The target, a DUF4145 domain-containing protein, offers a mostly helical site where acidic, basic and nonpolar side chains sit close together. A binder must cover the nonpolar surface while finding partners for the polar groups it takes out of water, and a charge that attracts one neighbour may repel the next.

Target sequence: MDKPFLINAAKNLANSNQPAPSTYVSILEFLRIYAGEKSSFYKQVNNFKNSHEHNAALAKMILKGFITFLENGLTDGISIERKAQMDVVSDILEQANQLLDTKGVHSAAACVLIGASLEEFLRNWVEDKNLDLGNLKPGIDTYTKILKEAELITKQDFKDITSWAGLRNHAAHGEWDLVCDKSKISLMLQGVNLFLRKYST

Starting nanobody sequence: EVQLVESGGGLVQAGESLRLSCAASGSISDFSTSGWYRQPPGKQREGVAAIFGEDDISYAESVKGRFAISKANAKNTVYLQMNSLRPEDTAVYYCKVASDNDEYWGQGTQVTVSS

Nothing here is measured in a laboratory: every structure and every outcome comes from computation. Numbering runs sequentially along each chain, with no antibody scheme. Residues above 115 are the target's, and lower numbers are the binder's unless stated otherwise.

At the start, the binder's CDR2 loop lies against the target helix bearing S163, L167 and H170, CDR3 reaches D141, and framework residue Y37 meets H170 and E175. Each design is compared with the working design, the best so far, which is initially this nanobody.

## Design 1: positions 52 and 55

F52->L with D55->L is predicted to preserve affinity. In CDR2, leucine covers the same target residues as the phenylalanine ring, S163, G166, L167 and H170, and its backbone gains a hydrogen bond to S163. Position 55 has no lasting contact in either form. Although Y37 loses its bond to H170, a sizeable nonpolar group at 52 seems sufficient. The working design stands.

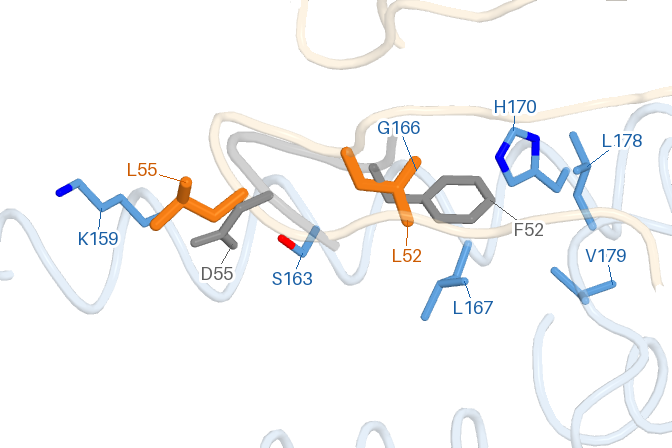
F52->L and D55->L, with old side chains in gray, new ones in orange and target residues, including S163, L167 and H170, in blue. Throughout, dashed lines are the polar contacts of just the one model drawn; the text goes by what most predictions agree on, which may be fewer bonds.

## Design 2: positions 55 and 57

D55->G with I57->T renders the binder much less potent in the model. Locally little changes: 55 remains free of the target, and 57 keeps its backbone hydrogen bond to K184. However, D56 loses its salt bridge to K184, and the CDR1 contacts rearrange. Glycine may loosen CDR2, but the contacts do not clearly explain so large a loss.

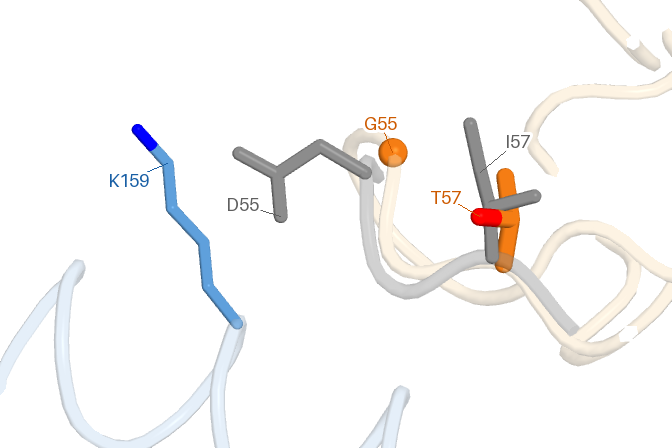
I57->T and D55->G, shown with target K159.

## Design 3: positions 32 and 100

S32->Y with D100->H leaves the modelled binder far less sticky. No reliable pose emerges, so we can reason only from the old contacts. S32 in CDR1 rests on T162, while D100 in CDR3 bonds to N169 and the backbone of I140 and D141, and pairs with R168. Either ring could crowd a place that held a short side chain.

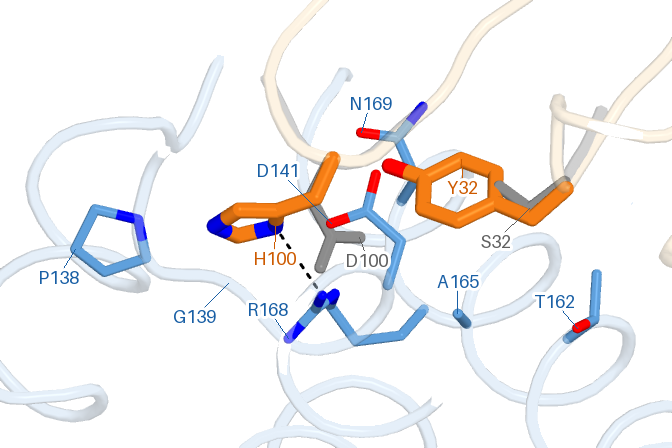
D100->H and S32->Y beside target D141, T162, R168 and N169.

## Design 4: positions 53 and 99

G53->P with S99->M yields a binder expected to grip much less firmly, and its placement is uncertain. G53 only grazes T162 and S163, but proline would restrict the CDR2 backbone. Methionine cannot replace the hydrogen bond from the S99 hydroxyl to D141. Either cost could matter.

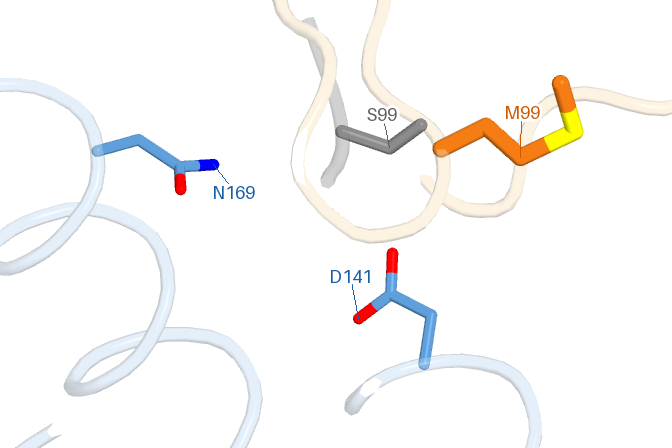
S99->M beside target D141 and N169.

## Design 5: positions 32 and 53

According to the prediction, the variant with S32->E and G53->I binds far worse than the working design. The model finds no dependable arrangement. Glutamate may bring negative charge too near the target's D141, and isoleucine adds branched bulk where glycine lay close to T162 and S163.

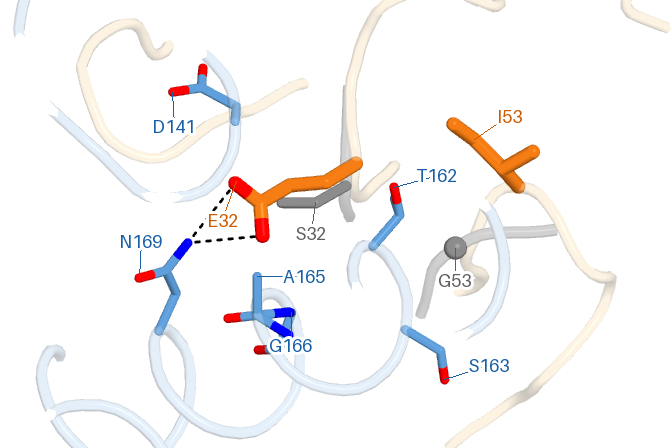
S32->E and G53->I beside target D141, T162 and S163.

## Design 6: positions 53 and 103

The pair G53->T and E103->S is computed to be strongly affinity-lowering, with no trustworthy pose. Both original residues have only marginal contacts, those of CDR3's E103 being with target K49 and H173. Suspicion falls on losing glycine, whose backbone can adopt angles that other residues resist, though that replacement is never tested alone.

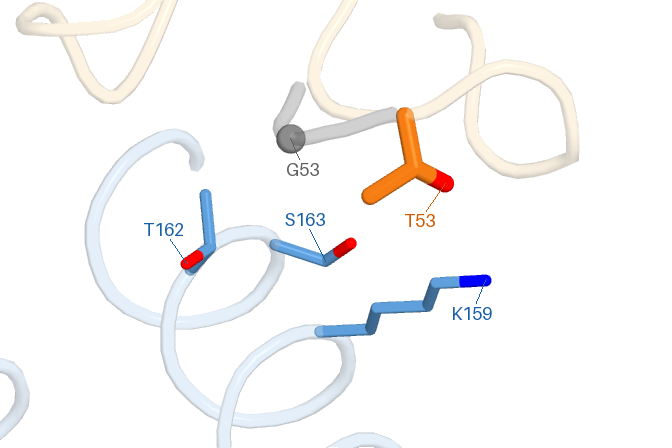
G53->T beside target K159, T162 and S163.

## Design 7: positions 55 and 100

D55->I with D100->E is predicted to reduce affinity. Position 55 again stays clear of the target. Glutamate keeps the salt bridge to R168 and reaches target K43, but gives up the bond to N169 and remains near the acidic E119 and D141. N101 also loses its bond to the P138 backbone. An added salt bridge apparently need not make up for disturbed hydrogen bonds.

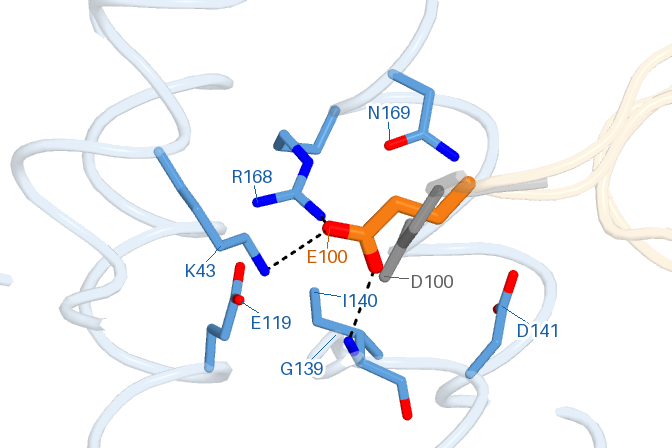
D100->E among target K43, E119, D141, R168 and N169.

## Design 8: positions 33 and 54

T33->S with E54->D renders the binder more potent, as computed. Each side chain loses a carbon and keeps its functional group. Residue 33 in CDR1 now only brushes H170, and 54 in CDR2 likewise withdraws from K159. Meanwhile the F52 backbone gains a hydrogen bond to S163, and Y37 comes off L178. Trimming may let CDR2 settle against the helix, although the same bond appears in designs 1 and 7 without a net benefit. This becomes the working design.

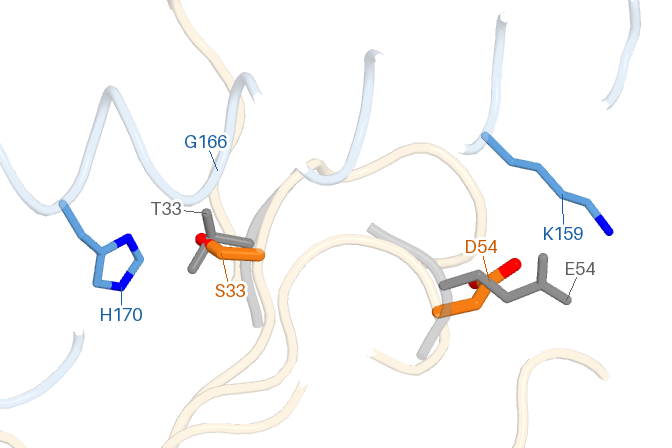
T33->S and E54->D beside target K159, G166 and H170.

## Design 9: positions 32 and 56

In the model, S32->N with D56->I makes the binder stickier. Asparagine keeps serine's contacts with T162 and A165, adds G166, and hydrogen-bonds to D141, while S99 loses its bond to that residue. In CDR2, isoleucine gives up aspartate's salt bridge to K184 and bond to S163, lying instead against S163, L167 and K184. D55 now bonds to S163. Covering nonpolar surface plausibly repays the loss of a charge pair, but either replacement could supply the gain. Both enter the working design.

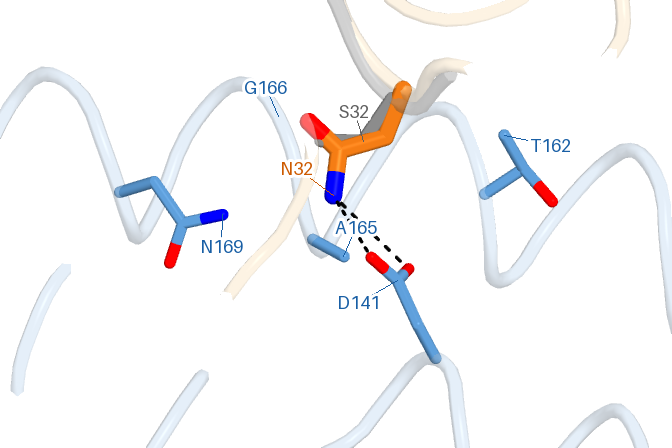
S32->N beside target D141, T162, A165 and G166.

## Design 10: positions 53 and 58

G53->L with S58->K gives a binder predicted to hold on far less firmly, without a credible pose. Leucine adds bulk close to T162 and S163. Lysine removes the CDR2 hydroxyl that bonds to the L178 backbone and may bring positive charge near K184. Every replacement of G53 has now accompanied a large drop.

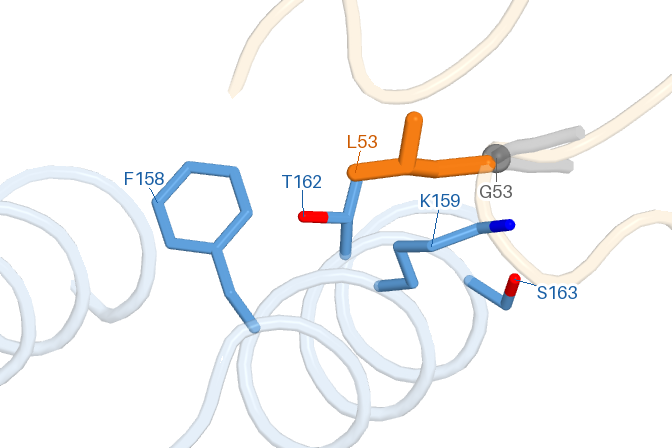
G53->L overlaid on the earlier design's pose, with target F158, K159, T162 and S163.

## Design 11: positions 52 and 58

The prediction has the variant with F52->N and S58->F binding worse than the working design. Asparagine bonds to H170 but puts a polar amide against L167, and Y37 loses its own bond to H170. Phenylalanine at 58 spreads over L167, L178, K184 and their neighbours, at the cost of serine's bond to the L178 backbone, while I56 comes away from K184. Broader contact need not mean a better fit.

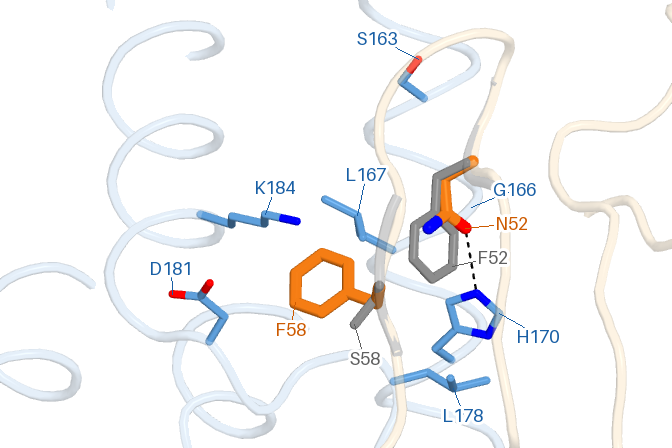
F52->N and S58->F beside target L167, H170, L178 and K184.

## Design 12: positions 32 and 52

N32->Y with F52->V is classed by the model as strongly affinity-lowering, and no pose can be trusted. Tyrosine removes the amide that bonds to D141 and may be too large, as suspected in design 3. Valine is nonpolar like leucine, but shorter and branched next to the backbone, so it may fail to span S163 to H170.

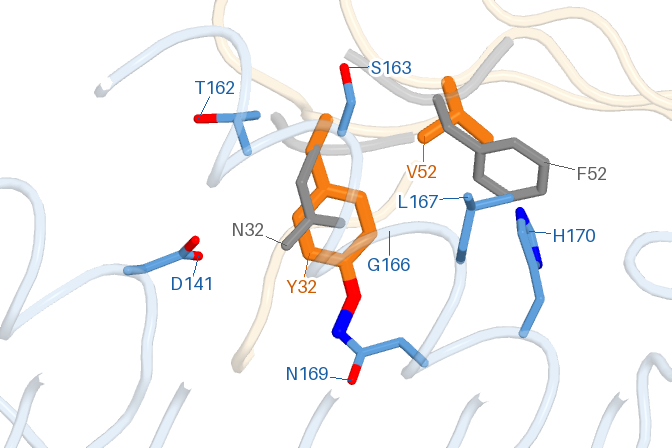
N32->Y and F52->V beside target D141, S163, L167 and H170.

## Design 13: positions 54 and 58

D54->I with S58->Y is predicted to reduce affinity sharply. Isoleucine rests on K159, which aspartate only grazed, and its backbone bonds to S163. Tyrosine covers L167, L178, D181 and K184, but the bond to the L178 backbone disappears. F52 also stops packing against S163, and I56 against K184. As in design 11, a ring at 58 may displace its CDR2 neighbours.

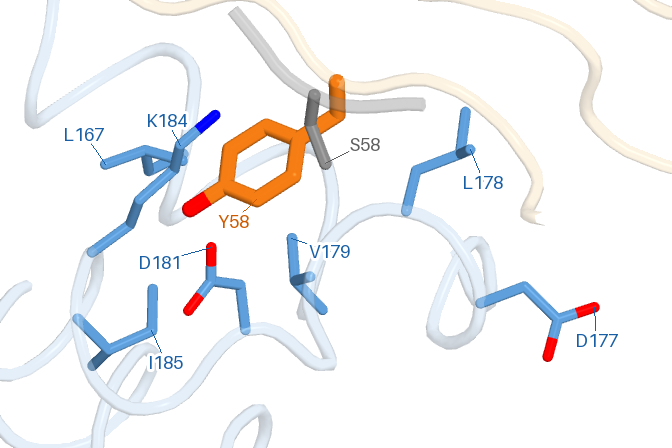
S58->Y beside target L167, L178, D181 and K184.

## Design 14: positions 33 and 50

S33->R with A50->P renders the binder much less potent by prediction, leaving its position unresolved. Both small residues lightly touch H170, and A50 in CDR2 also touches L178. Arginine may find no room there, while proline removes a backbone NH and could distort the strand.

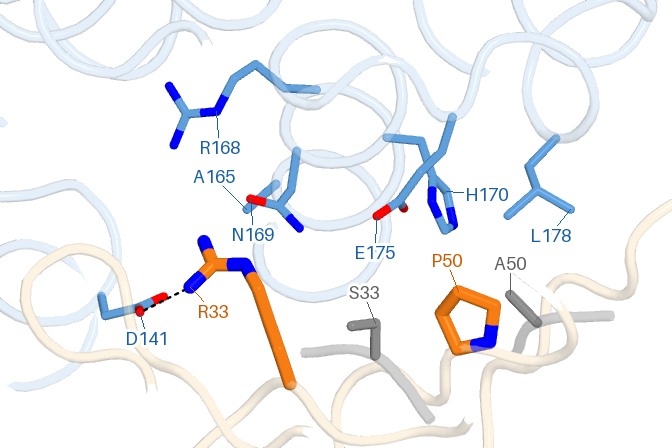
S33->R and A50->P beside target H170, E175 and L178.

## Design 15: positions 57 and 101

I57->L with N101->F makes the modelled binder neither more nor less sticky. Position 57 just skims K184 in both forms. In CDR3, phenylalanine extends asparagine's contact with K137 along the target loop to P138 and G139, but I56 loses contact with K184. The effects may cancel, or both may be small. Neither replacement is kept at this point.

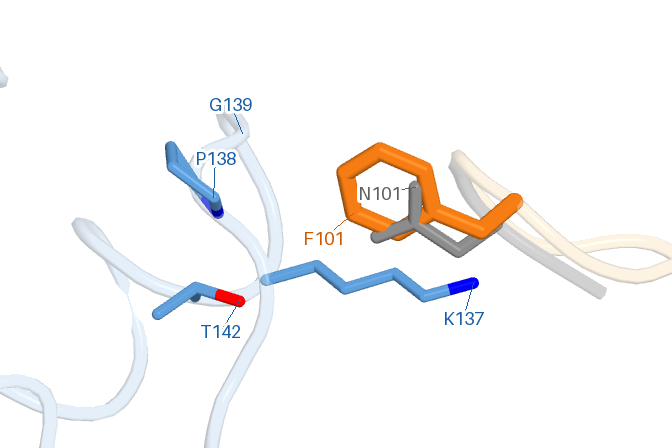
N101->F beside target K137, P138, G139 and T142.

## Design 16: positions 100 and 101

D100->S with N101->F yields a binder expected to grip more firmly. Aspartate bonded to N169 and the target backbone, but held its negative charge beside D141. Serine removes that repulsion and hydrogen-bonds to both D141 and N169. Phenylalanine lies along K137, P138, G139 and D141. Since N101->F brings no net gain in design 15, serine is the likelier cause, though the two may cooperate. Both join the working design.

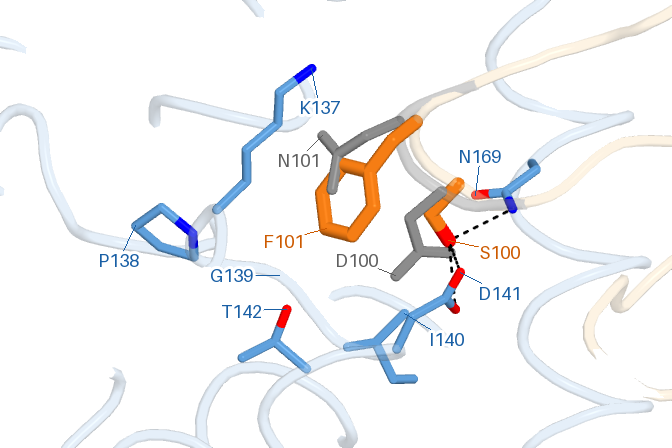
D100->S and N101->F beside target K137, P138, D141 and N169.

## Design 17: positions 56 and 100

According to the model, the variant with I56->L and S100->W binds far worse. Leucine meets the same S163, L167 and K184 as isoleucine. Tryptophan abandons the bonds to D141 and N169 and lies instead against target Q44, N47 and residues from R168 to H173, while N32 comes off T162 and G166. The large ring is the probable culprit, and the working design stands.

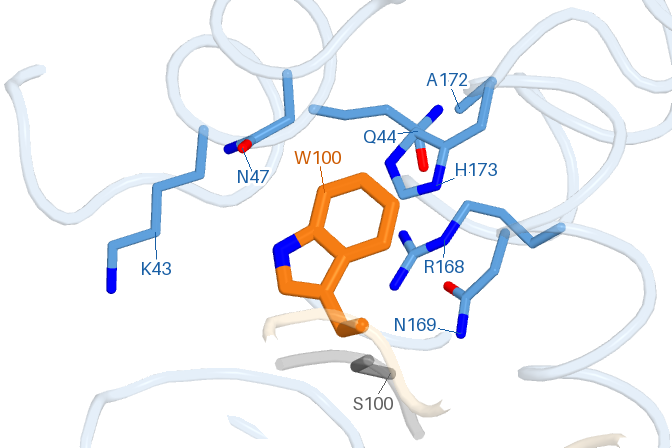
S100->W among target Q44, N47, R168, N169 and H173.

## What this target wants

The best design overall is design 16, which carries S32->N, T33->S, E54->D, D56->I, D100->S and N101->F. It is predicted to bind far better than the starting nanobody, with a confidently modelled interface.

Final sequence: EVQLVESGGGLVQAGESLRLSCAASGSISDFNSSGWYRQPPGKQREGVAAIFGDDIISYAESVKGRFAISKANAKNTVYLQMNSLRPEDTAVYYCKVASSFDEYWGQGTQVTVSS

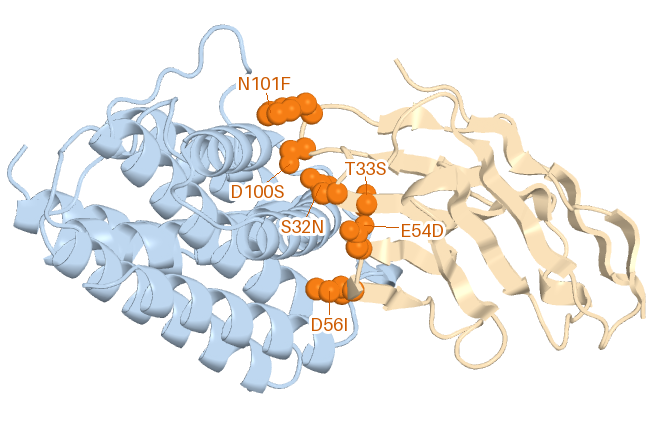
The final complex, with the target pale blue, the binder pale orange and side chains that differ from the start as orange spheres.

Because replacements come in pairs, preferences at single positions remain inferences. Around the target's L167, the predictions favor nonpolar cover: phenylalanine or perhaps leucine at binder position 52, and isoleucine at 56. Around D141, they favor compact, neutral hydrogen-bonding groups, asparagine at 32 and serine at 100, with phenylalanine accommodated at 101 against the target loop.

Small residues suit the other close approaches: serine at 33, glycine at 53, aspartate at 54, and serine at 58 to bond with the L178 backbone. The binder's Y37 bonds to H170 and E175, and its K96 pairs with E175; neither is varied, so their importance is untested.

The predictions weigh against rings at 32, 58 and 100, negative charge beside D141, asparagine or valine at 52, and any of the tried replacements for G53. On this surface they favor side chains that fit the space and leave neighbouring contacts intact over those that simply touch more of the target.